Side-chain replacements in a nanobody directed at a phage RNA 2'-phosphotransferase

The target is an RNA 2'-phosphotransferase from an unclassified Caudoviricetes phage.

Target sequence: MKLYHATDFDNLGKILAEGLKPSAGVIYLAESYEKALAFLSLRNVDTIVVLELEVDIEKCTESFDHNEKMFCSLFHFDTCRAWTYDKTIEVDDIDFSKARKYDRK

Starting nanobody, numbered sequentially: QVQLQESGGGLVQPGGSLRLSCAASGFTVSTYLMGWFRQAPGKEREFVAASVQEYGGKNYADSVKGRFTISTDNAKNTVYLQMNSLNSGDTAVYYCAANKLLTSKFRRVGAYKYWGQGTQVTVSS

All structures and effects described here are computational predictions of the binding interface, and none has been measured.

The first mutant, K58M, is predicted to be a neutral change. Lysine and methionine at this CDR2 position both only graze the target's Leu16 and Ala17, which suggests that the charge contributes little. The parent sequence, meaning the best design so far, is kept, and it changes only when a mutant improves on it.

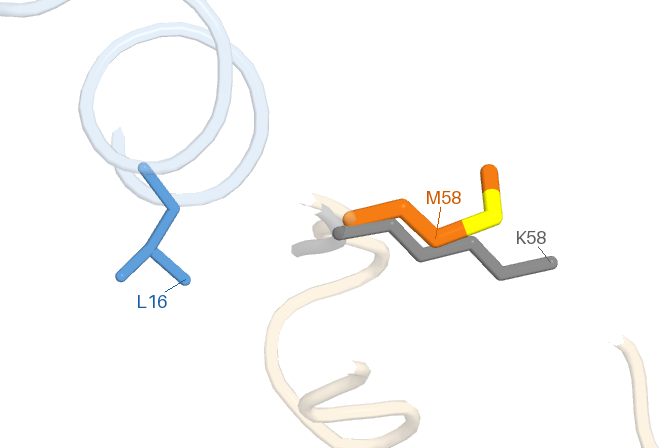
K58M beside target Leu16, with the old side chain in gray, the new one in orange and the target in blue. In every panel, a dashed line is a polar contact in that particular model; only those that persist from model to model count as bonds in the text.

In a word, the prediction for N59Y is worse, and by a wide margin. The binder's Asn59 hydrogen-bonds to the backbone of target Leu16 and Ala17, whereas the mutant has no reliable docked position. A bulky ring probably cannot reproduce the bonds of the short amide.

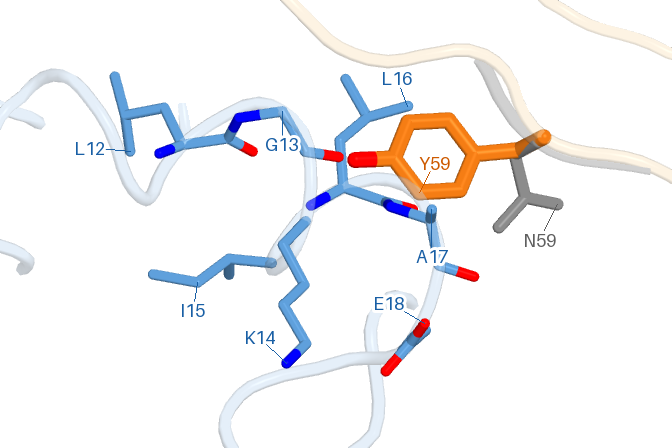
N59Y laid onto the parent's pose, near target Leu16, Ala17 and Glu18.

The E54V+K105Y+F106W variant is predicted to bind the target far worse. In the parent, Glu54 and Lys105 only brush target Phe9 and Asp92, respectively, while Phe106 rests against target Leu16 and Val91. No dependable complex emerges, and the loss cannot be assigned to one replacement.

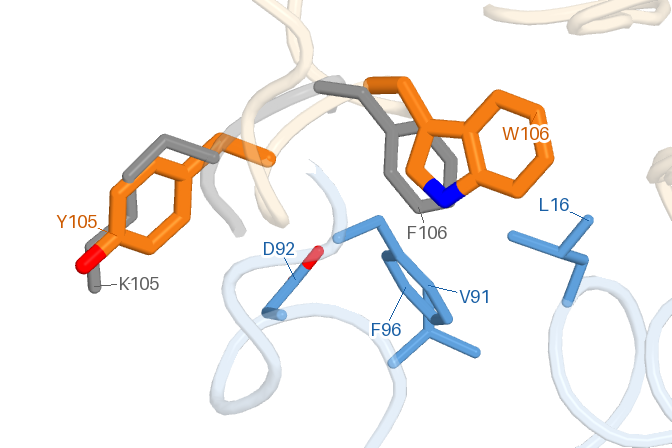
F106W and K105Y with target Leu16, Val91, Asp92 and Phe96.

The modelled grip of K105S is much looser than the parent's. The model cannot place the mutant with confidence, although the binder's Lys105 hardly touches target Asp92. The contacts do not explain this, but longer-range attraction between lysine and aspartate may matter.

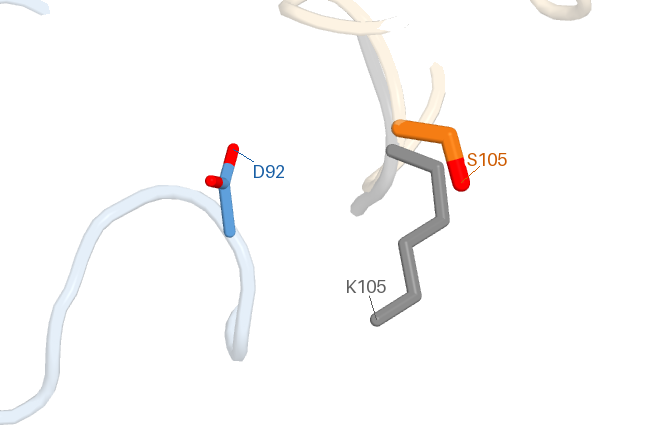
K105S beside target Asp92.

E54W+Y55W+T103Y is expected to be a far worse binder. The parent's Tyr55 lies against target Phe9, Leu12 and Leu16 and shares a backbone hydrogen bond with Gly13, while its Glu54 and Thr103 make only glancing contact. The mutant finds no convincing pose, perhaps because the larger rings together crowd the interface.

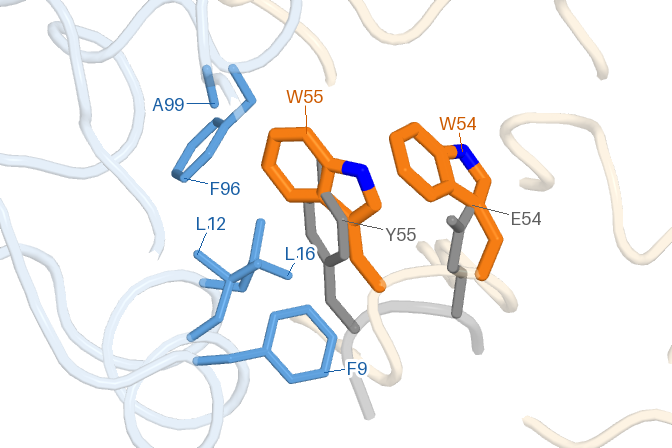
Y55W and E54W with target Phe9, Leu12, Leu16 and Phe96.

For G56N, the computed verdict is better. Both glycine and asparagine merely skim target Gly13, so direct contact does not account for the gain, though an effect on the shape of CDR2 is possible. This mutant becomes the parent sequence.

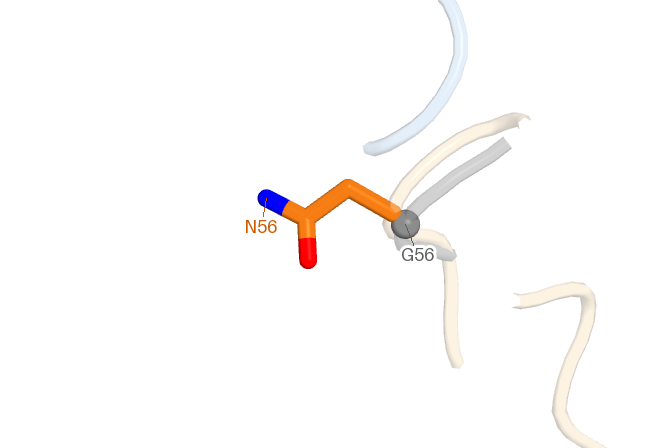
G56N, with no target residue close enough to be drawn.

The Y55S variant binds the target far worse in the model. It removes the ring that covers target Phe9 and Leu12, and no trustworthy pose remains. At this stage the binder seems to depend on that hydrophobic contact.

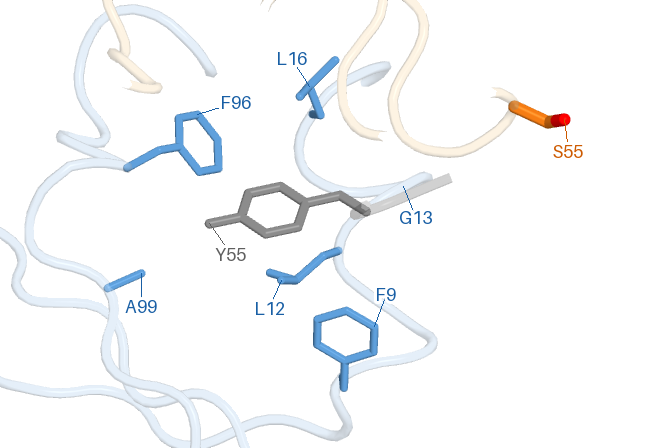
Y55S laid onto the parent's pose, near target Phe9, Leu12, Gly13 and Leu16.

The predicted hold of Y55F+S104G+F106Y is tighter than before. The pose shifts, and binder Phe55 meets target Phe9 and Asp10, giving up tyrosine's contacts with Leu12 and Gly13. Binder Gly104 trades serine's packing on target Asp95 for a backbone hydrogen bond with Phe96, and binder Tyr106 lies on target Leu16 and Phe96 instead of Leu16 and Val91. No single replacement can be credited, and all three pass into the parent sequence.

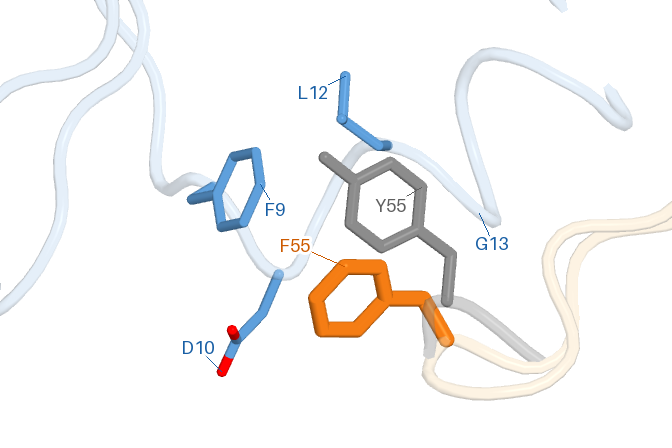
Y55F with target Phe9, Asp10, Leu12 and Gly13, the old binder laid onto the new pose.

L102V is likely, by the prediction, to be a much poorer binder. The parent's Leu102 in CDR3 reaches target Phe9, Val49 and Phe96. Of these, valine keeps only Phe96, and the pose moves. New backbone hydrogen bonds with target Phe96 and Ser97 apparently do not make up for the shorter side chain.

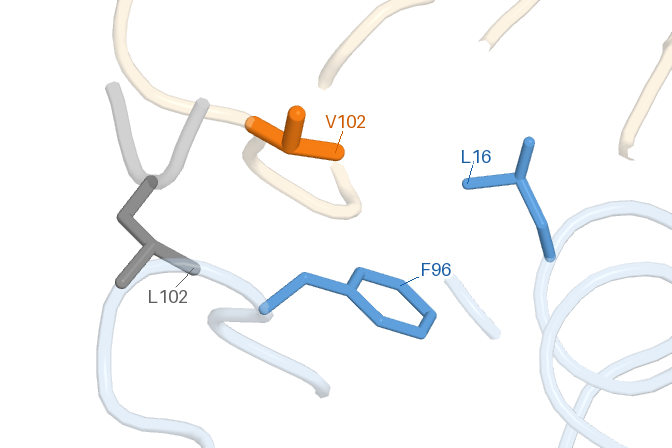
L102V with target Leu16 and Phe96, the old binder laid onto the new pose.

The forecast for G57A+T103P+Y106L, put briefly, is far worse. Binder Ala57 gains packing on target Gly13 and Leu16, and binder Pro103 makes a backbone hydrogen bond with target Ser97. Binder Leu106, however, leaves target Leu16 for Val91 while keeping Phe96, and binder Lys105 loses its bond to the target's Asp92 backbone. Losing the aromatic ring is one possible cause.

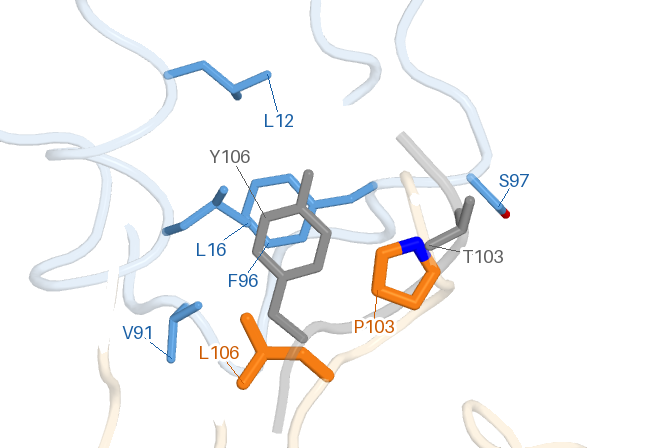
Y106L and T103P with target Leu16, Val91, Phe96 and Ser97.

The F55R+K105D+R107L variant is computed to bind far worse. In the parent, Lys105 bonds to the backbone of target Asp92 and rests on Asp95, and Arg107 forms a salt bridge with Asp92. The mutant removes both positive charges, sets an acid beside these aspartates and replaces the ring lying on target Phe9 with a charged group. Any of these could explain why it has no credible pose.

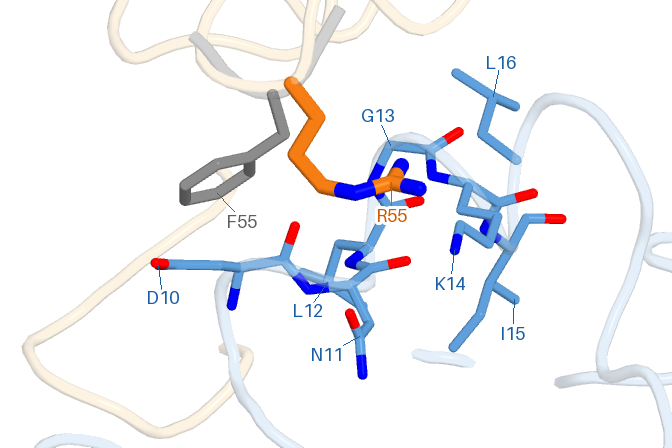
F55R laid onto the parent's pose, near target Asp10, Leu12, Gly13 and Leu16.

With T103F, the predicted grip is far looser. Threonine scarcely reaches the target, whereas phenylalanine packs on target Leu16 and Phe96 and makes backbone hydrogen bonds with Phe96 and Ser97. However, binder Leu102 and Gly104 both lose their contacts with Phe96, so the ring may displace its neighbors more than it supplements them.

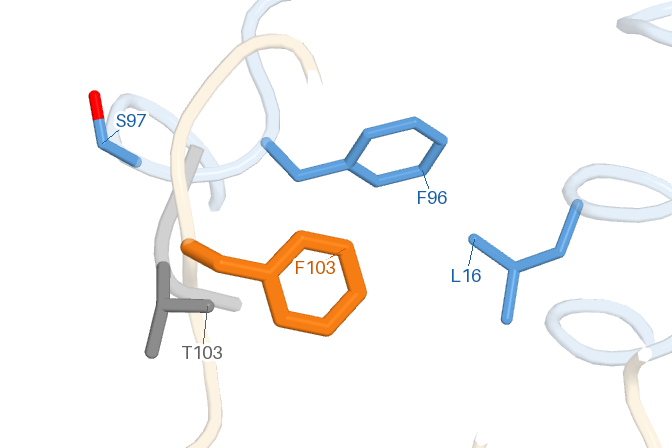
T103F with target Leu16, Phe96 and Ser97.

A50F is predicted to be a better binder. Alanine barely reaches target Leu16, and phenylalanine packs against it, plausibly filling a gap beside this hydrophobic residue. The pose shifts as well: binder Phe55 leaves target Asp10, gains Leu16 and Phe96, and recovers the backbone bond with Gly13. This mutant becomes the parent sequence.

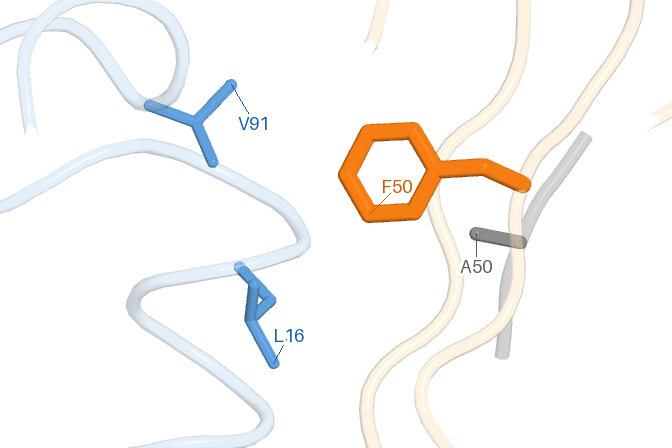
A50F with target Leu16 and Val91.

Summed up, F50L+N59T+Y106L comes out far worse in the model. Binder Leu50 still touches target Leu16, and binder Thr59 keeps the bond to that residue's backbone but loses the one to Ala17. The parent's Tyr106 packs on target Val91, Asp92 and Phe96 and hydrogen-bonds to Asp92 and the backbone of Ile94 and Phe96. Leucine retains only the Phe96 packing, a likely but unisolated source of the loss.

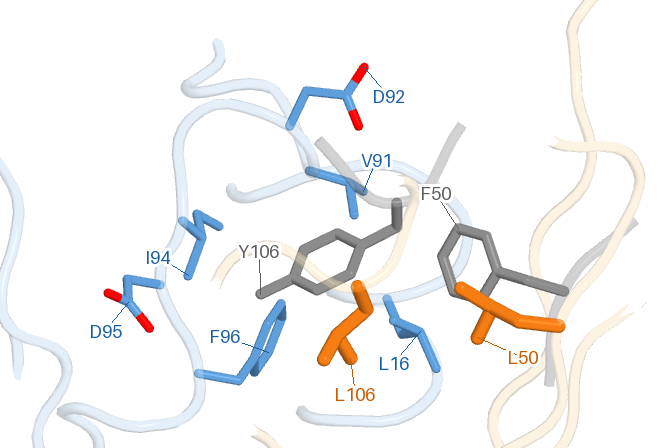
Y106L and F50L with target Leu16, Val91, Asp92, Ile94 and Phe96.

The F55S variant is expected to bind about as well as the parent, which is kept. Serine retains target Leu12 and the backbone bond with Gly13, but loses Phe9, Leu16 and Phe96. Serine here was very costly earlier, so the need for a ring depends on context. Binder Phe50 and Tyr106, which both touch target Leu16 in this mutant, may now compensate.

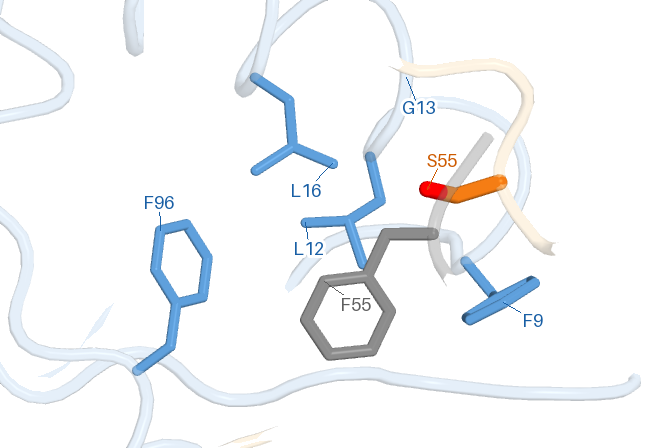
F55S with target Phe9, Leu12, Gly13, Leu16 and Phe96.

The computed grip of K58T+L102Y+G104S is looser than before. Binder position 58 remains peripheral, and binder Ser104 gains packing on target Asp95. Binder Tyr102 still bonds to target Ser97 but lacks leucine's backbone bond with Phe96, and binder Tyr106 loses its packing on target Val91 and Asp92. The pattern suggests a less well seated CDR3.

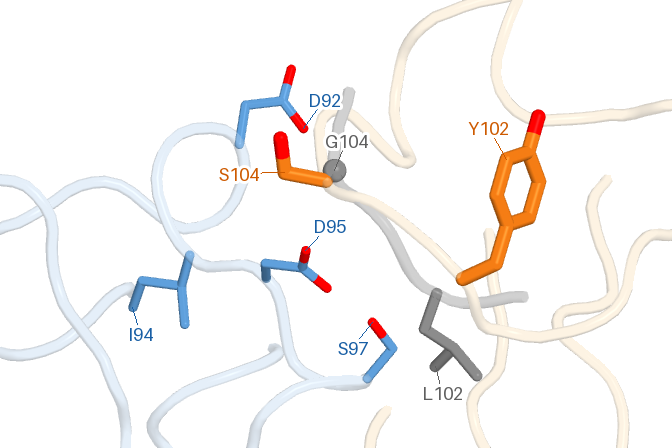
L102Y and G104S with target Asp92, Asp95 and Ser97, the old binder laid onto the new pose.

K58T alone is probably neutral, according to the model, and is not retained. Like lysine, threonine only skirts target Leu16 and Ala17. This points to the CDR3 replacements as the cause of the preceding loss.

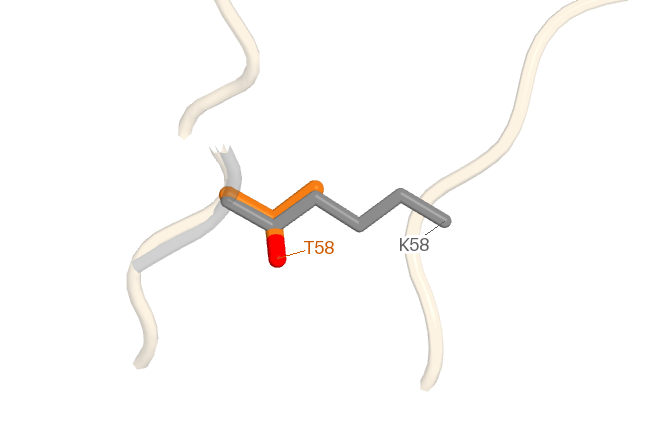
K58T, with no target residue near enough to appear.

For F50D+N56D+Y106K, the short answer from the prediction is far worse. Charged groups replace the binder's rings on target Leu16 and on Val91 and Phe96, and another acid appears near target Gly13. No well-defined complex results, consistent with the cost of burying charge against a hydrophobic surface.

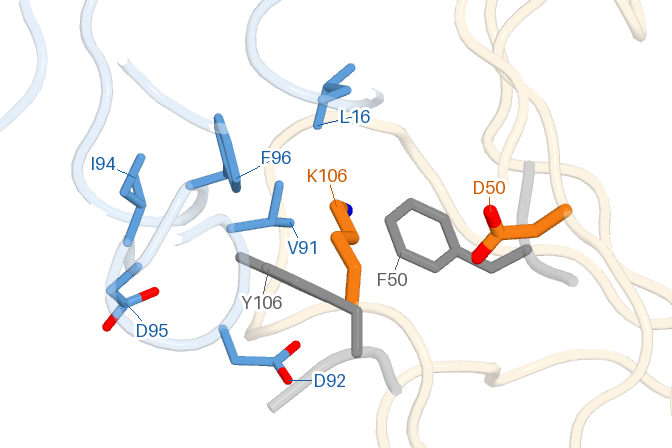
Y106K and F50D with target Leu16, Val91, Asp92 and Phe96.

The E54S+T103P+Y106L variant is predicted to bind the target worse. Binder Ser54 has no steady contact, and binder Pro103 loses threonine's packing on target Asp95. Binder Leu106 again keeps only target Phe96, without tyrosine's hydrogen bonds. Every mutant containing Y106L fares worse, although none tests it alone.

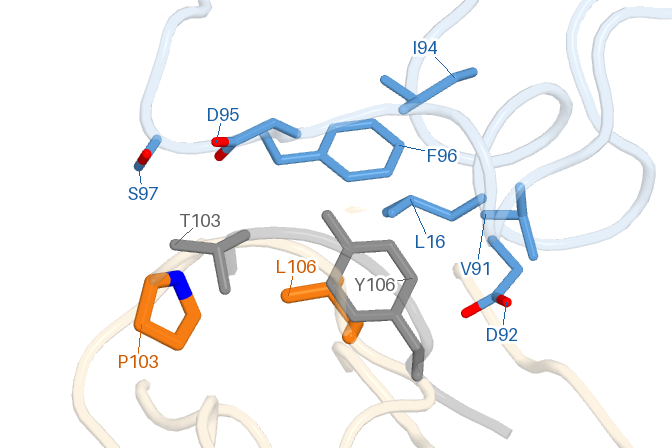
Y106L and T103P with target Val91, Asp92, Asp95 and Phe96.

The best design overall is therefore the A50F mutant, which carries A50F+Y55F+G56N+S104G+F106Y relative to the start. It has a confidently modelled interface and is predicted to bind far better than the starting nanobody.

Final sequence: QVQLQESGGGLVQPGGSLRLSCAASGFTVSTYLMGWFRQAPGKEREFVAFSVQEFNGKNYADSVKGRFTISTDNAKNTVYLQMNSLNSGDTAVYYCAANKLLTGKYRRVGAYKYWGQGTQVTVSS

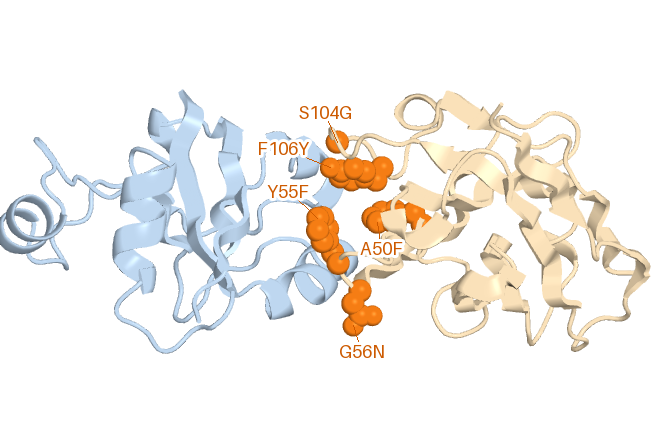
The final complex, with the target in pale blue, the binder in pale orange and the side chains that differ from the start as orange spheres.

The predictions favor a binder that covers the target's hydrophobic surface around Leu16 and Phe96 and hydrogen-bonds to the backbone nearby. In CDR2, this means Phe50 and Val52 against target Leu16, and the compact amide of Asn59 at the backbone of target Leu16 and Ala17. Asparagine is preferred to glycine at binder position 56, for reasons the contacts leave open. Binder Phe55 spans target Phe9, Leu12, Leu16 and Phe96, although its ring becomes dispensable in the final background, and binder position 58 accepts both substitutes tried.

In CDR3, the predictions favor Leu102, whose backbone pairs with target Phe96 and Ser97, followed by the small Thr103 and Gly104. Binder Tyr106 supplies both a ring for target Val91 and Phe96 and hydrogen bonds along the stretch from Asp92 to Phe96, and the basic Lys105 and Arg107 suit the region around target Asp92. The changes to avoid are large rings at binder positions 59 and 103, a shorter side chain at 102 and loss of the lysine at 105. On the weaker evidence of combined replacements, the predictions also disfavor leucine at 106 and charged groups facing the hydrophobic surface.